# Substitutions in a minibinder against a bacterial thioredoxin

The target was a bacterial thiol reductase thioredoxin, from a family that reduces protein disulfides using a pair of cysteines.

Target sequence: MTPPTPLPPYSPETLGRAEADALPGPTVLEFGANWCSICQGATPAIAEALAGKALRHLRIEDGRGRPLGRAYGVKLWPTLVMLQDGREVARVVRPQGPQDVTTALATLTG

The starting design was a minibinder of 93 residues: SLSLSKLSADEIADLIVSAIEEVADEEGLSESIKKRARKDRKSFKELLEKLDEPTLEDAEEEVREHLKFYGYSDKIIKKAIRAFRRKVRKKLN

Computed backbone of the complex, before any changes:
Amino acid sequence: MTPPTPLPPYSPETLGRAEADALPGPTVLEFGANWCSICQGATPAIAEALAGKALRHLRIEDGRGRPLGRAYGVKLWPTLVMLQDGREVARVVRPQGPQDVTTALATLTG
Amino acid sequence: SLSLSKLSADEIADLIVSAIEEVADEEGLSESIKKRARKDRKSFKELLEKLDEPTLEDAEEEVREHLKFYGYSDKIIKKAIRAFRRKVRKKLN
Repeated sequence: MTPPTPLPPYSPETLGRAEADALPGPTVLEFGANWCSICQGATPAIAEALAGKALRHLRIEDGRGRPLGRAYGVKLWPTLVMLQDGREVARVVRPQGPQDVTTALATLTG
Repeated sequence: SLSLSKLSADEIADLIVSAIEEVADEEGLSESIKKRARKDRKSFKELLEKLDEPTLEDAEEEVREHLKFYGYSDKIIKKAIRAFRRKVRKKLN
């Protein structure tokens, strides 16, 4: 049994929308802020749902002046945008438990 | 949809907190709902600041999703949205 890997903090975006559209395979873009209480509270559920999954998980700072969150129309934190070969196939806003995330993950493997 | 561009994000965040506090008092809810709203005021403000022209619907979504995340009923959420809508319209009048 492998212990769950802690999720990294949100960090500044390292890619733009065009680069995100070109990402191969399954990707979860998670938008939020390190100081956001709801983001902090949702992190265990997100970590549990994504543990051991073969996908790219990027945790991206969002806010005023952050173009990637704006490009995906993010209005609430945390928001998980699920991409298959760069195409959005699902999103989860403020997951309340790991099931909310795992249900949406099924769209990536279907 | 009603534009809130005449209000600052600080003013809108204050109205969100005030609406939740009002419903908490009316429904006899614990102090925790008020504390959570006050603690999350910064996120209400910063999420609204991302928008070039925030609308009433944008701010109502903040209220709805905040209370939903903490497990409050549809009844409480609807009352808070109604209180918020009333406070916004009074402020703009």

The site on the target included Trp35 and Cys36 in a loop, followed by Ser37, Ile38, Gly41 and Ala42 in a helix. Other loops contributed Asp62 to Arg64, Val74 to Trp77 and Arg94 to Gln96, and another helix supplied Gly69 and Arg70. The binder faced this surface with its second and third helices and the loop between them.

All structures and binding effects here are computational predictions, with no experimental measurements behind them. Each variant was made from the running best and compared with it, and every substitution was in the binder.

## Asp58 to Glu

Changing Asp58 to Glu was computed to be strongly unfavorable. From helix 3, the aspartate had formed a salt bridge with target Lys75, whereas the glutamate found no stable partner. The charge was unchanged, so the extra methylene may have spoiled the geometry.

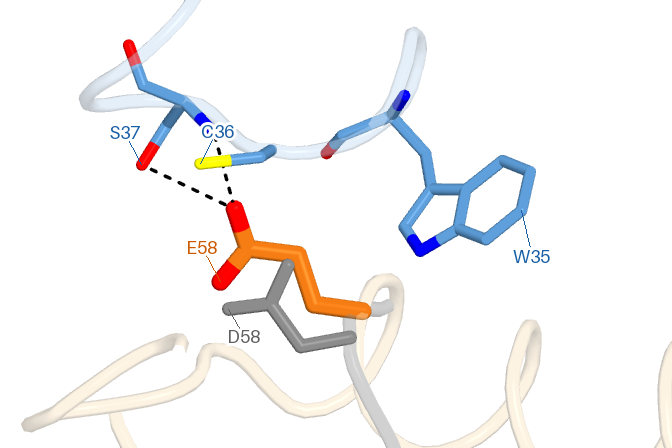
Asp58 to Glu near target Trp35, Cys36 and Ser37, with the old binder overlaid on the new pose, the old side chain gray, the new one orange and target residues blue. In every panel, a dashed line is a polar contact in that particular model; only those that persist from model to model count as bonds in the text.

## Phe69 to Leu

Replacing Phe69 with Leu was expected to hurt. In helix 3, the phenylalanine had rested against target Ile38 and Arg94, with a backbone hydrogen bond to Gln96. Leucine touched these residues but lacked that bond, and binder Tyr70 lost contact with Ile38. New contacts from binder Asp40 to target Ser37 and Ile38 apparently did not compensate.

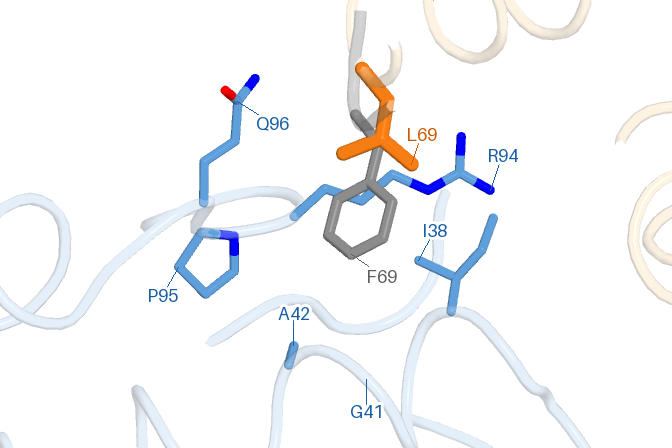
Phe69 to Leu beside target Ile38, Arg94 and Gln96.

## Tyr70 to Phe

The Tyr70 to Phe substitution was expected to reduce affinity. Either ring at this helix 3 position lay against target Ile38, and binder Asp40 even gained a hydrogen bond to target Ser37. These contacts do not explain why removing the hydroxyl was costly.

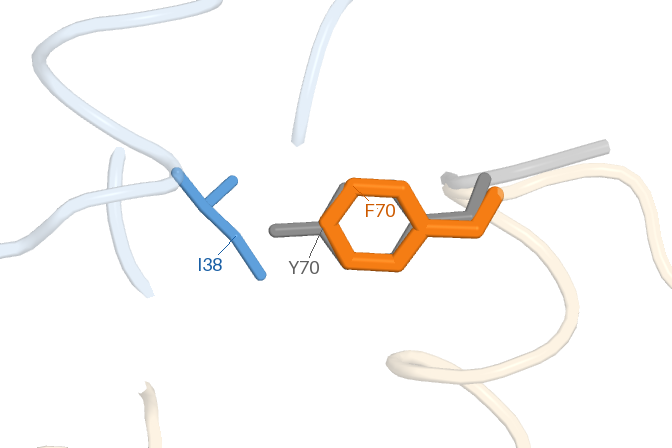
Tyr70 to Phe against target Ile38.

## Leu47 to Met

Exchanging Leu47 for Met was expected to hurt considerably. Both side chains reached from helix 2 to target Leu76 and Trp77, and the variant added a salt bridge between binder Glu62 and target Arg94. Perhaps branched leucine fitted this hydrophobic patch better than flexible methionine, though the contacts alone do not show it.

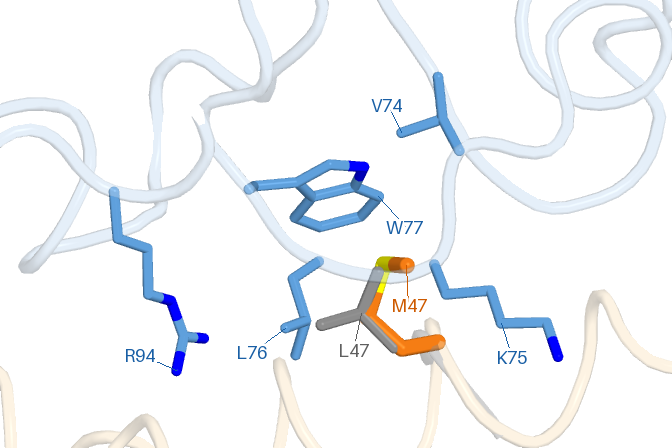
Leu47 to Met beside target Leu76 and Trp77.

## Phe69 to Val

Phe69 to Val was computed to be roughly neutral and was not kept. Valine still met target Ile38 and Arg94. The backbone hydrogen bond to Gln96 disappeared, while binder Glu65 gained one to Arg94. Since valine fared better than the larger leucine, size alone could not account for this position's behavior.

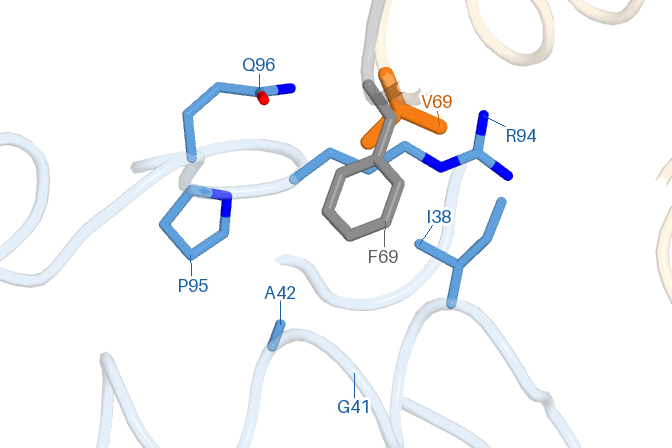
Phe69 to Val near target Ile38, Arg94 and Gln96.

## Glu46 to Met

Little change in affinity was expected from Glu46 to Met. The helix 2 glutamate had leaned on target Trp35, and methionine reached Trp77 as well. Methionine often suits aromatic neighbors, but the added contact brought no clear benefit, and the starting design remained the running best.

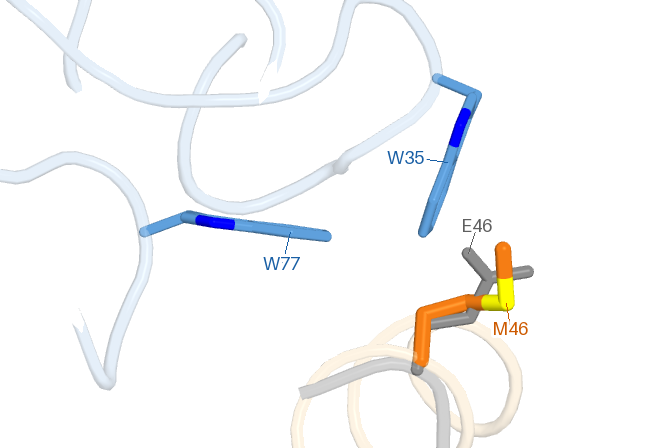
Glu46 to Met with target Trp35 and Trp77.

## Glu62 to Gln, Glu65 to Asp and Phe69 to Asp

Together, Glu62 to Gln, Glu65 to Asp and Phe69 to Asp were computed to be highly unfavorable. Along helix 3, Glu62 had grazed the target, Glu65 had lain against target Leu76 and Arg94, and Phe69 had covered target Ile38. The variant could not be placed reliably. A carboxylate beside Ile38 is a plausible culprit, but the substitutions were not separated.

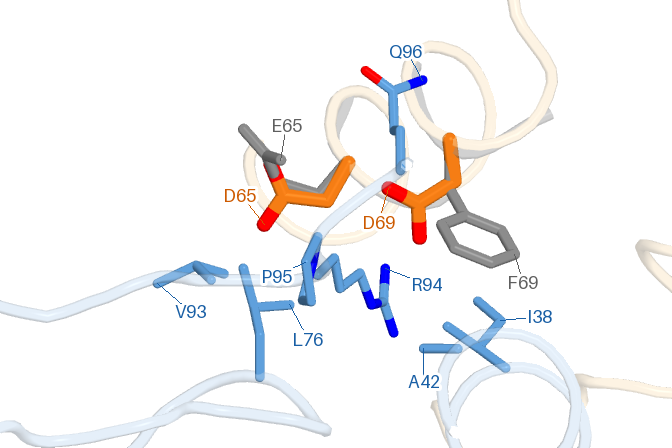
Phe69 to Asp and Glu65 to Asp, overlaid on the earlier pose near target Ile38, Leu76 and Arg94.

## Leu47 to Phe

A large drop in affinity was expected from Leu47 to Phe. The ring touched target Lys75 and Leu76 but lost leucine's contact with Trp77. Binder Lys50 stopped packing against target Asp62 and Gly63, and binder Asp58 lost its salt bridge. Despite new polar contacts elsewhere, the bulkier ring seemed to unsettle its surroundings.

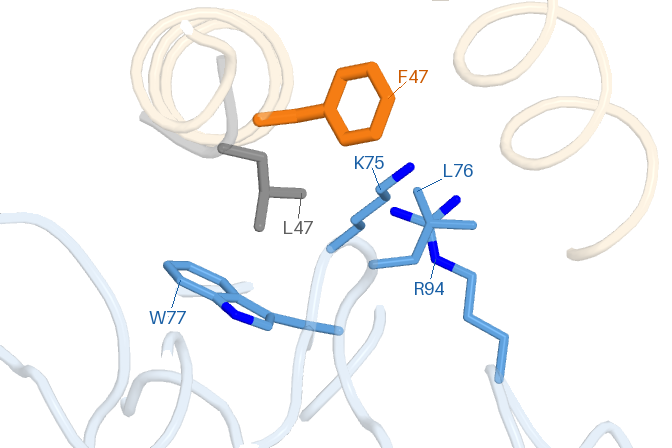
Leu47 to Phe among target Lys75, Leu76 and Trp77.

## Lys42 to Arg

Substituting Arg for Lys42 was expected to enhance affinity, and this variant became the running best. Both helix 2 side chains rested on target Trp35, while binder Asp40 gained contact with target Ile38. Arginine's flat, positively charged guanidinium group may sit better against a tryptophan ring than lysine's amine does.

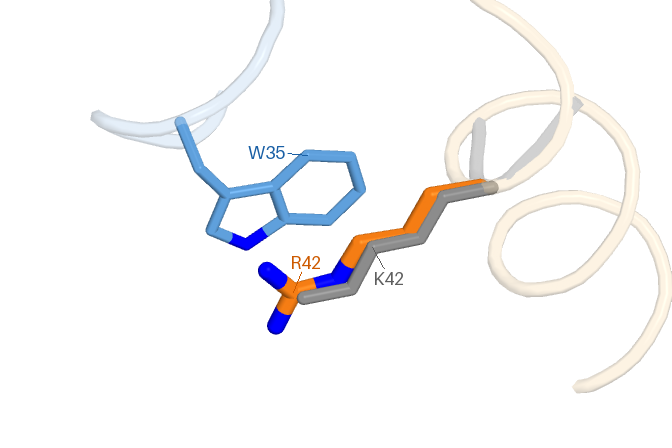
Lys42 to Arg against target Trp35.

## Leu47 to Arg

Leu47 to Arg was computed to be very unfavorable. Leucine had nestled against target Leu76 and Trp77, but with arginine no dependable binding arrangement emerged. Burying a charge there was probably costly. With the methionine and phenylalanine variants, this suggested a position sensitive to both shape and polarity.

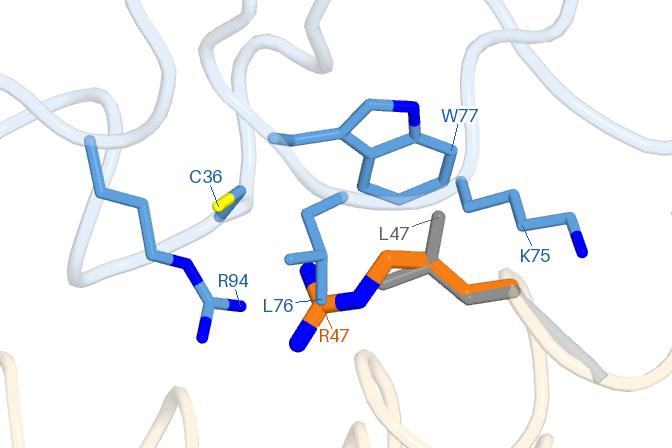
Leu47 to Arg, overlaid on the earlier pose beside target Leu76, Trp77 and Arg94.

## Lys39 to Gly, Arg42 to Met and Phe69 to Glu

Combining Lys39 to Gly, Arg42 to Met and Phe69 to Glu was expected to hurt severely. The original residues had met target Ser37, Trp35 and Ile38, respectively, and the variant's position on the target was uncertain. Glycine can destabilize a helix, methionine removed a charge beside Trp35, and glutamate replaced a nonpolar ring. Any of these could have contributed.

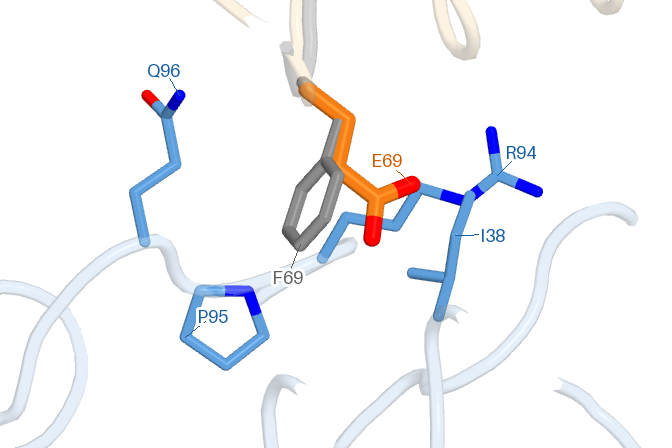
Phe69 to Glu, overlaid on the earlier pose near target Ile38, Arg94 and Gln96.

## Asp40 to His

Changing Asp40 to His was computed to be unfavorable. In helix 2, histidine preserved aspartate's contact with target Ile38 and added hydrogen bonds to Ser37 and Arg94. Binder Ser43 also reached target Trp77, but binder Asp58 lost its salt bridge to target Lys75. That loss may have outweighed the gains, a reminder to inspect the whole interface.

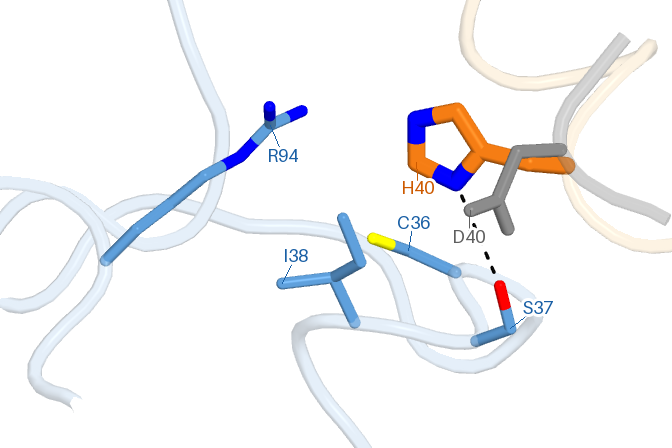
Asp40 to His near target Ser37, Ile38 and Arg94.

## Lys50 to Ala

Trimming Lys50 to Ala was expected to reduce affinity. From helix 2, lysine had formed a salt bridge with target Asp62 and a hydrogen bond to the backbone of target Val74. Alanine could make neither, though it kept contact with target Gly63 and a backbone hydrogen bond to target Arg70. Binder Asp52 also lost its salt bridge to Arg70, so weaker polar pairing may explain the cost.

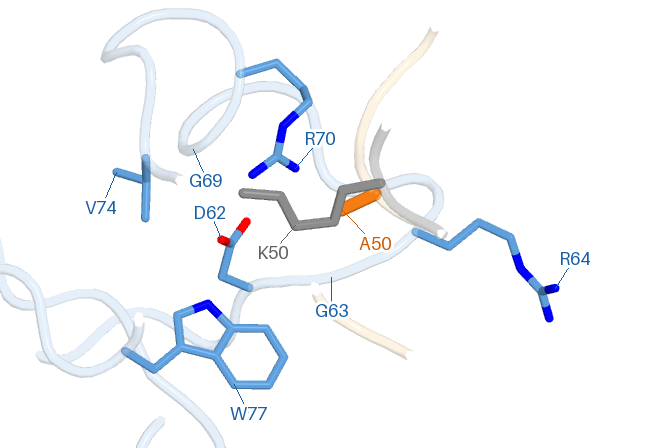
Lys50 to Ala near target Asp62, Gly63, Arg70 and Val74.

## Arg42 to Tyr, Lys68 to Tyr and Phe69 to Arg

The combination of Arg42 to Tyr, Lys68 to Tyr and Phe69 to Arg was computed to be strongly unfavorable. Arg42 had rested on target Trp35, while Lys68 and Phe69 had made backbone hydrogen bonds to target Gln96. No trustworthy complex was obtained. The new arginine might have been repelled by target Arg94, but its effect could not be separated from the tyrosines'.

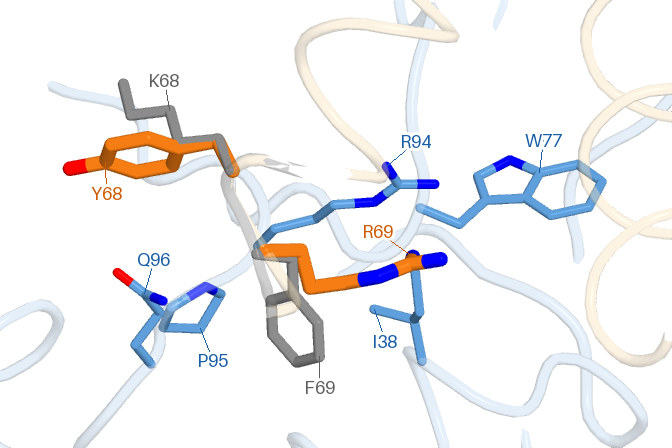
Phe69 to Arg and Lys68 to Tyr, overlaid on the earlier pose near target Ile38, Arg94 and Gln96.

## Phe69 to Trp

Phe69 to Trp was expected to help, and it joined Arg42 in the running best. Tryptophan retained contact with target Ile38, Arg94 and Gln96 and extended to Gly41, Ala42 and Pro95, although the backbone hydrogen bond to Gln96 was lost. The small target residues Gly41 and Ala42 probably left room for the broad indole ring to cover more surface.

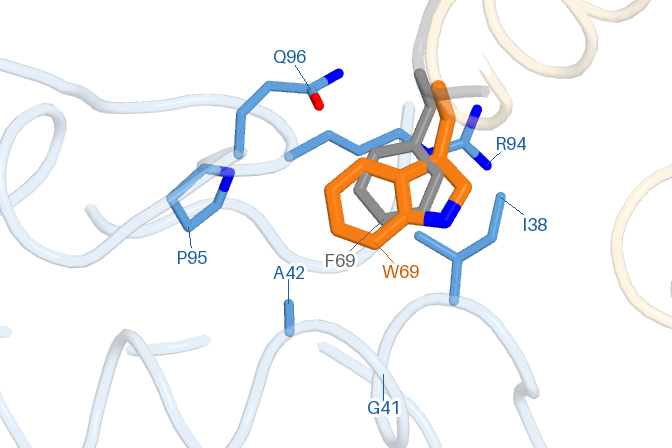
Phe69 to Trp among target Ile38, Gly41, Ala42, Arg94, Pro95 and Gln96.

## Lys50 to Ala alongside Trp69

With Trp69 present, Lys50 to Ala was expected to leave affinity about the same, and lysine was retained. Alanine touched target Gly63 and Arg70, but lysine's bonds to target Asp62, Val74 and Arg70 vanished, as did binder Asp52's salt bridge. Better packing by Trp69 may have made these interactions less important, so a substitution's cost can depend on its background.

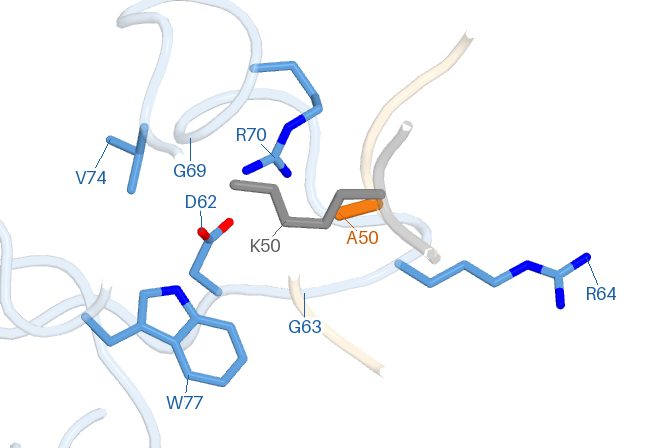
Lys50 to Ala beside target Asp62, Gly63, Arg70 and Val74.

## His66 to Glu

Replacing His66 with Glu was expected to reduce affinity sharply. The helix 3 histidine had only brushed target Ile38 and Arg94, yet the variant had no reliable placement. Such light contact does not explain the loss, though a negative charge might have been poorly accommodated near the interface.

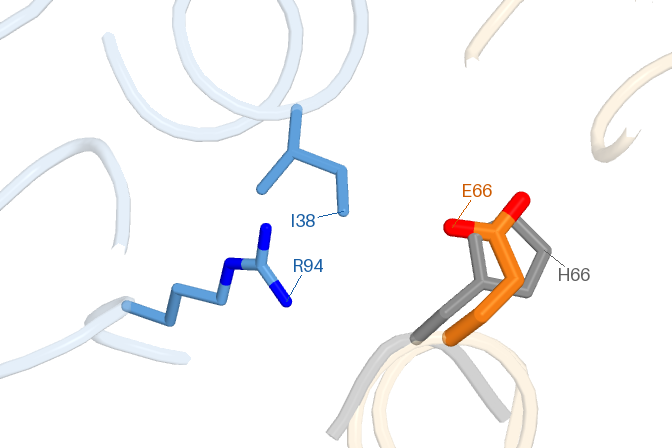
His66 to Glu, overlaid on the earlier pose near target Ile38 and Arg94.

## Glu61 to Leu, Glu62 to His and His66 to Asn

Made together, Glu61 to Leu, Glu62 to His and His66 to Asn were computed to be favorable, and all were carried forward. In helix 3, Glu61 had only skimmed target Leu76, whereas leucine settled against Leu76 and Lys75. Binder Leu47 also reached Lys75, while His62 and Asn66 touched the target as lightly as their predecessors. Added nonpolar packing is a reasonable explanation, but no variant isolated Leu61's contribution.

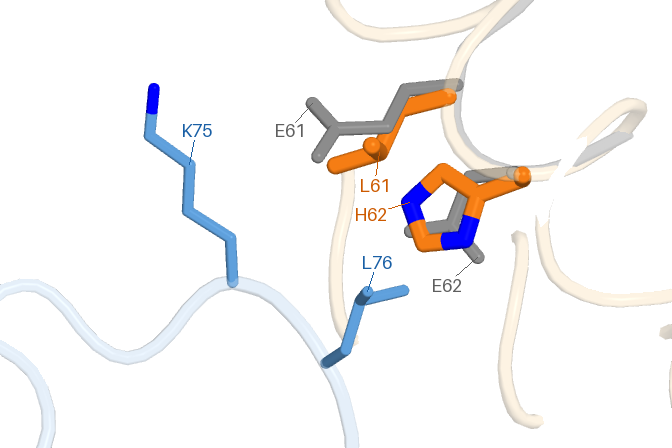
Glu61 to Leu and Glu62 to His beside target Lys75 and Leu76.

## The final design

The best design overall carried Lys42 to Arg, Glu61 to Leu, Glu62 to His, His66 to Asn and Phe69 to Trp. Its interface was modelled with confidence, and its predicted binding was far better than the starting design's.

Final sequence: SLSLSKLSADEIADLIVSAIEEVADEEGLSESIKKRARKDRRSFKELLEKLDEPTLEDAELHVRENLKWYGYSDKIIKKAIRAFRRKVRKKLN

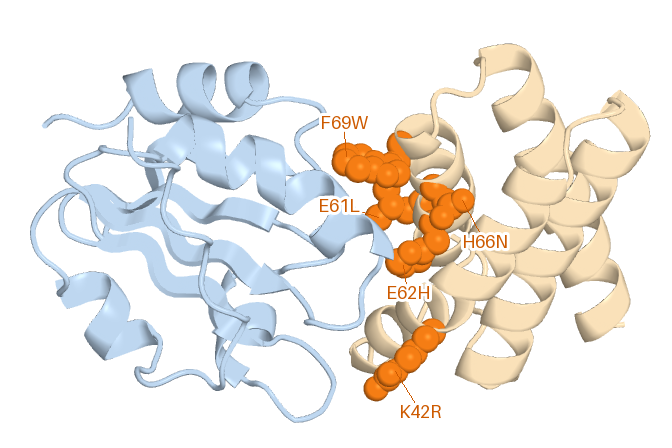
The final complex, with the target pale blue, the binder pale orange and side chains that differ from the start as orange spheres.

## What this target wants from a binder

The predictions favored close packing on the target's hydrophobic and aromatic surfaces. That meant Leu at binder position 47 against target Leu76 and Trp77, Trp at 69 across target Ile38, Gly41, Ala42 and Arg94, and Arg at 42 on target Trp35. Tyr was preferred to Phe at 70, and Leu at 61 was favored as part of a combination. Position 46 accepted either Glu or Met.

Around these, the models retained salt bridges from binder Lys50 to target Asp62 and from binder Asp52 to target Arg70, although both were dispensable once Trp69 was present. Asp was preferred to Glu at 58, even though its salt bridge was not a feature of the final interface.

The predictions argued against Met, Phe or Arg at 47, Leu at 69, His at 40 and Glu at 66. Charged residues at 69 also looked risky, although they appeared only alongside other substitutions.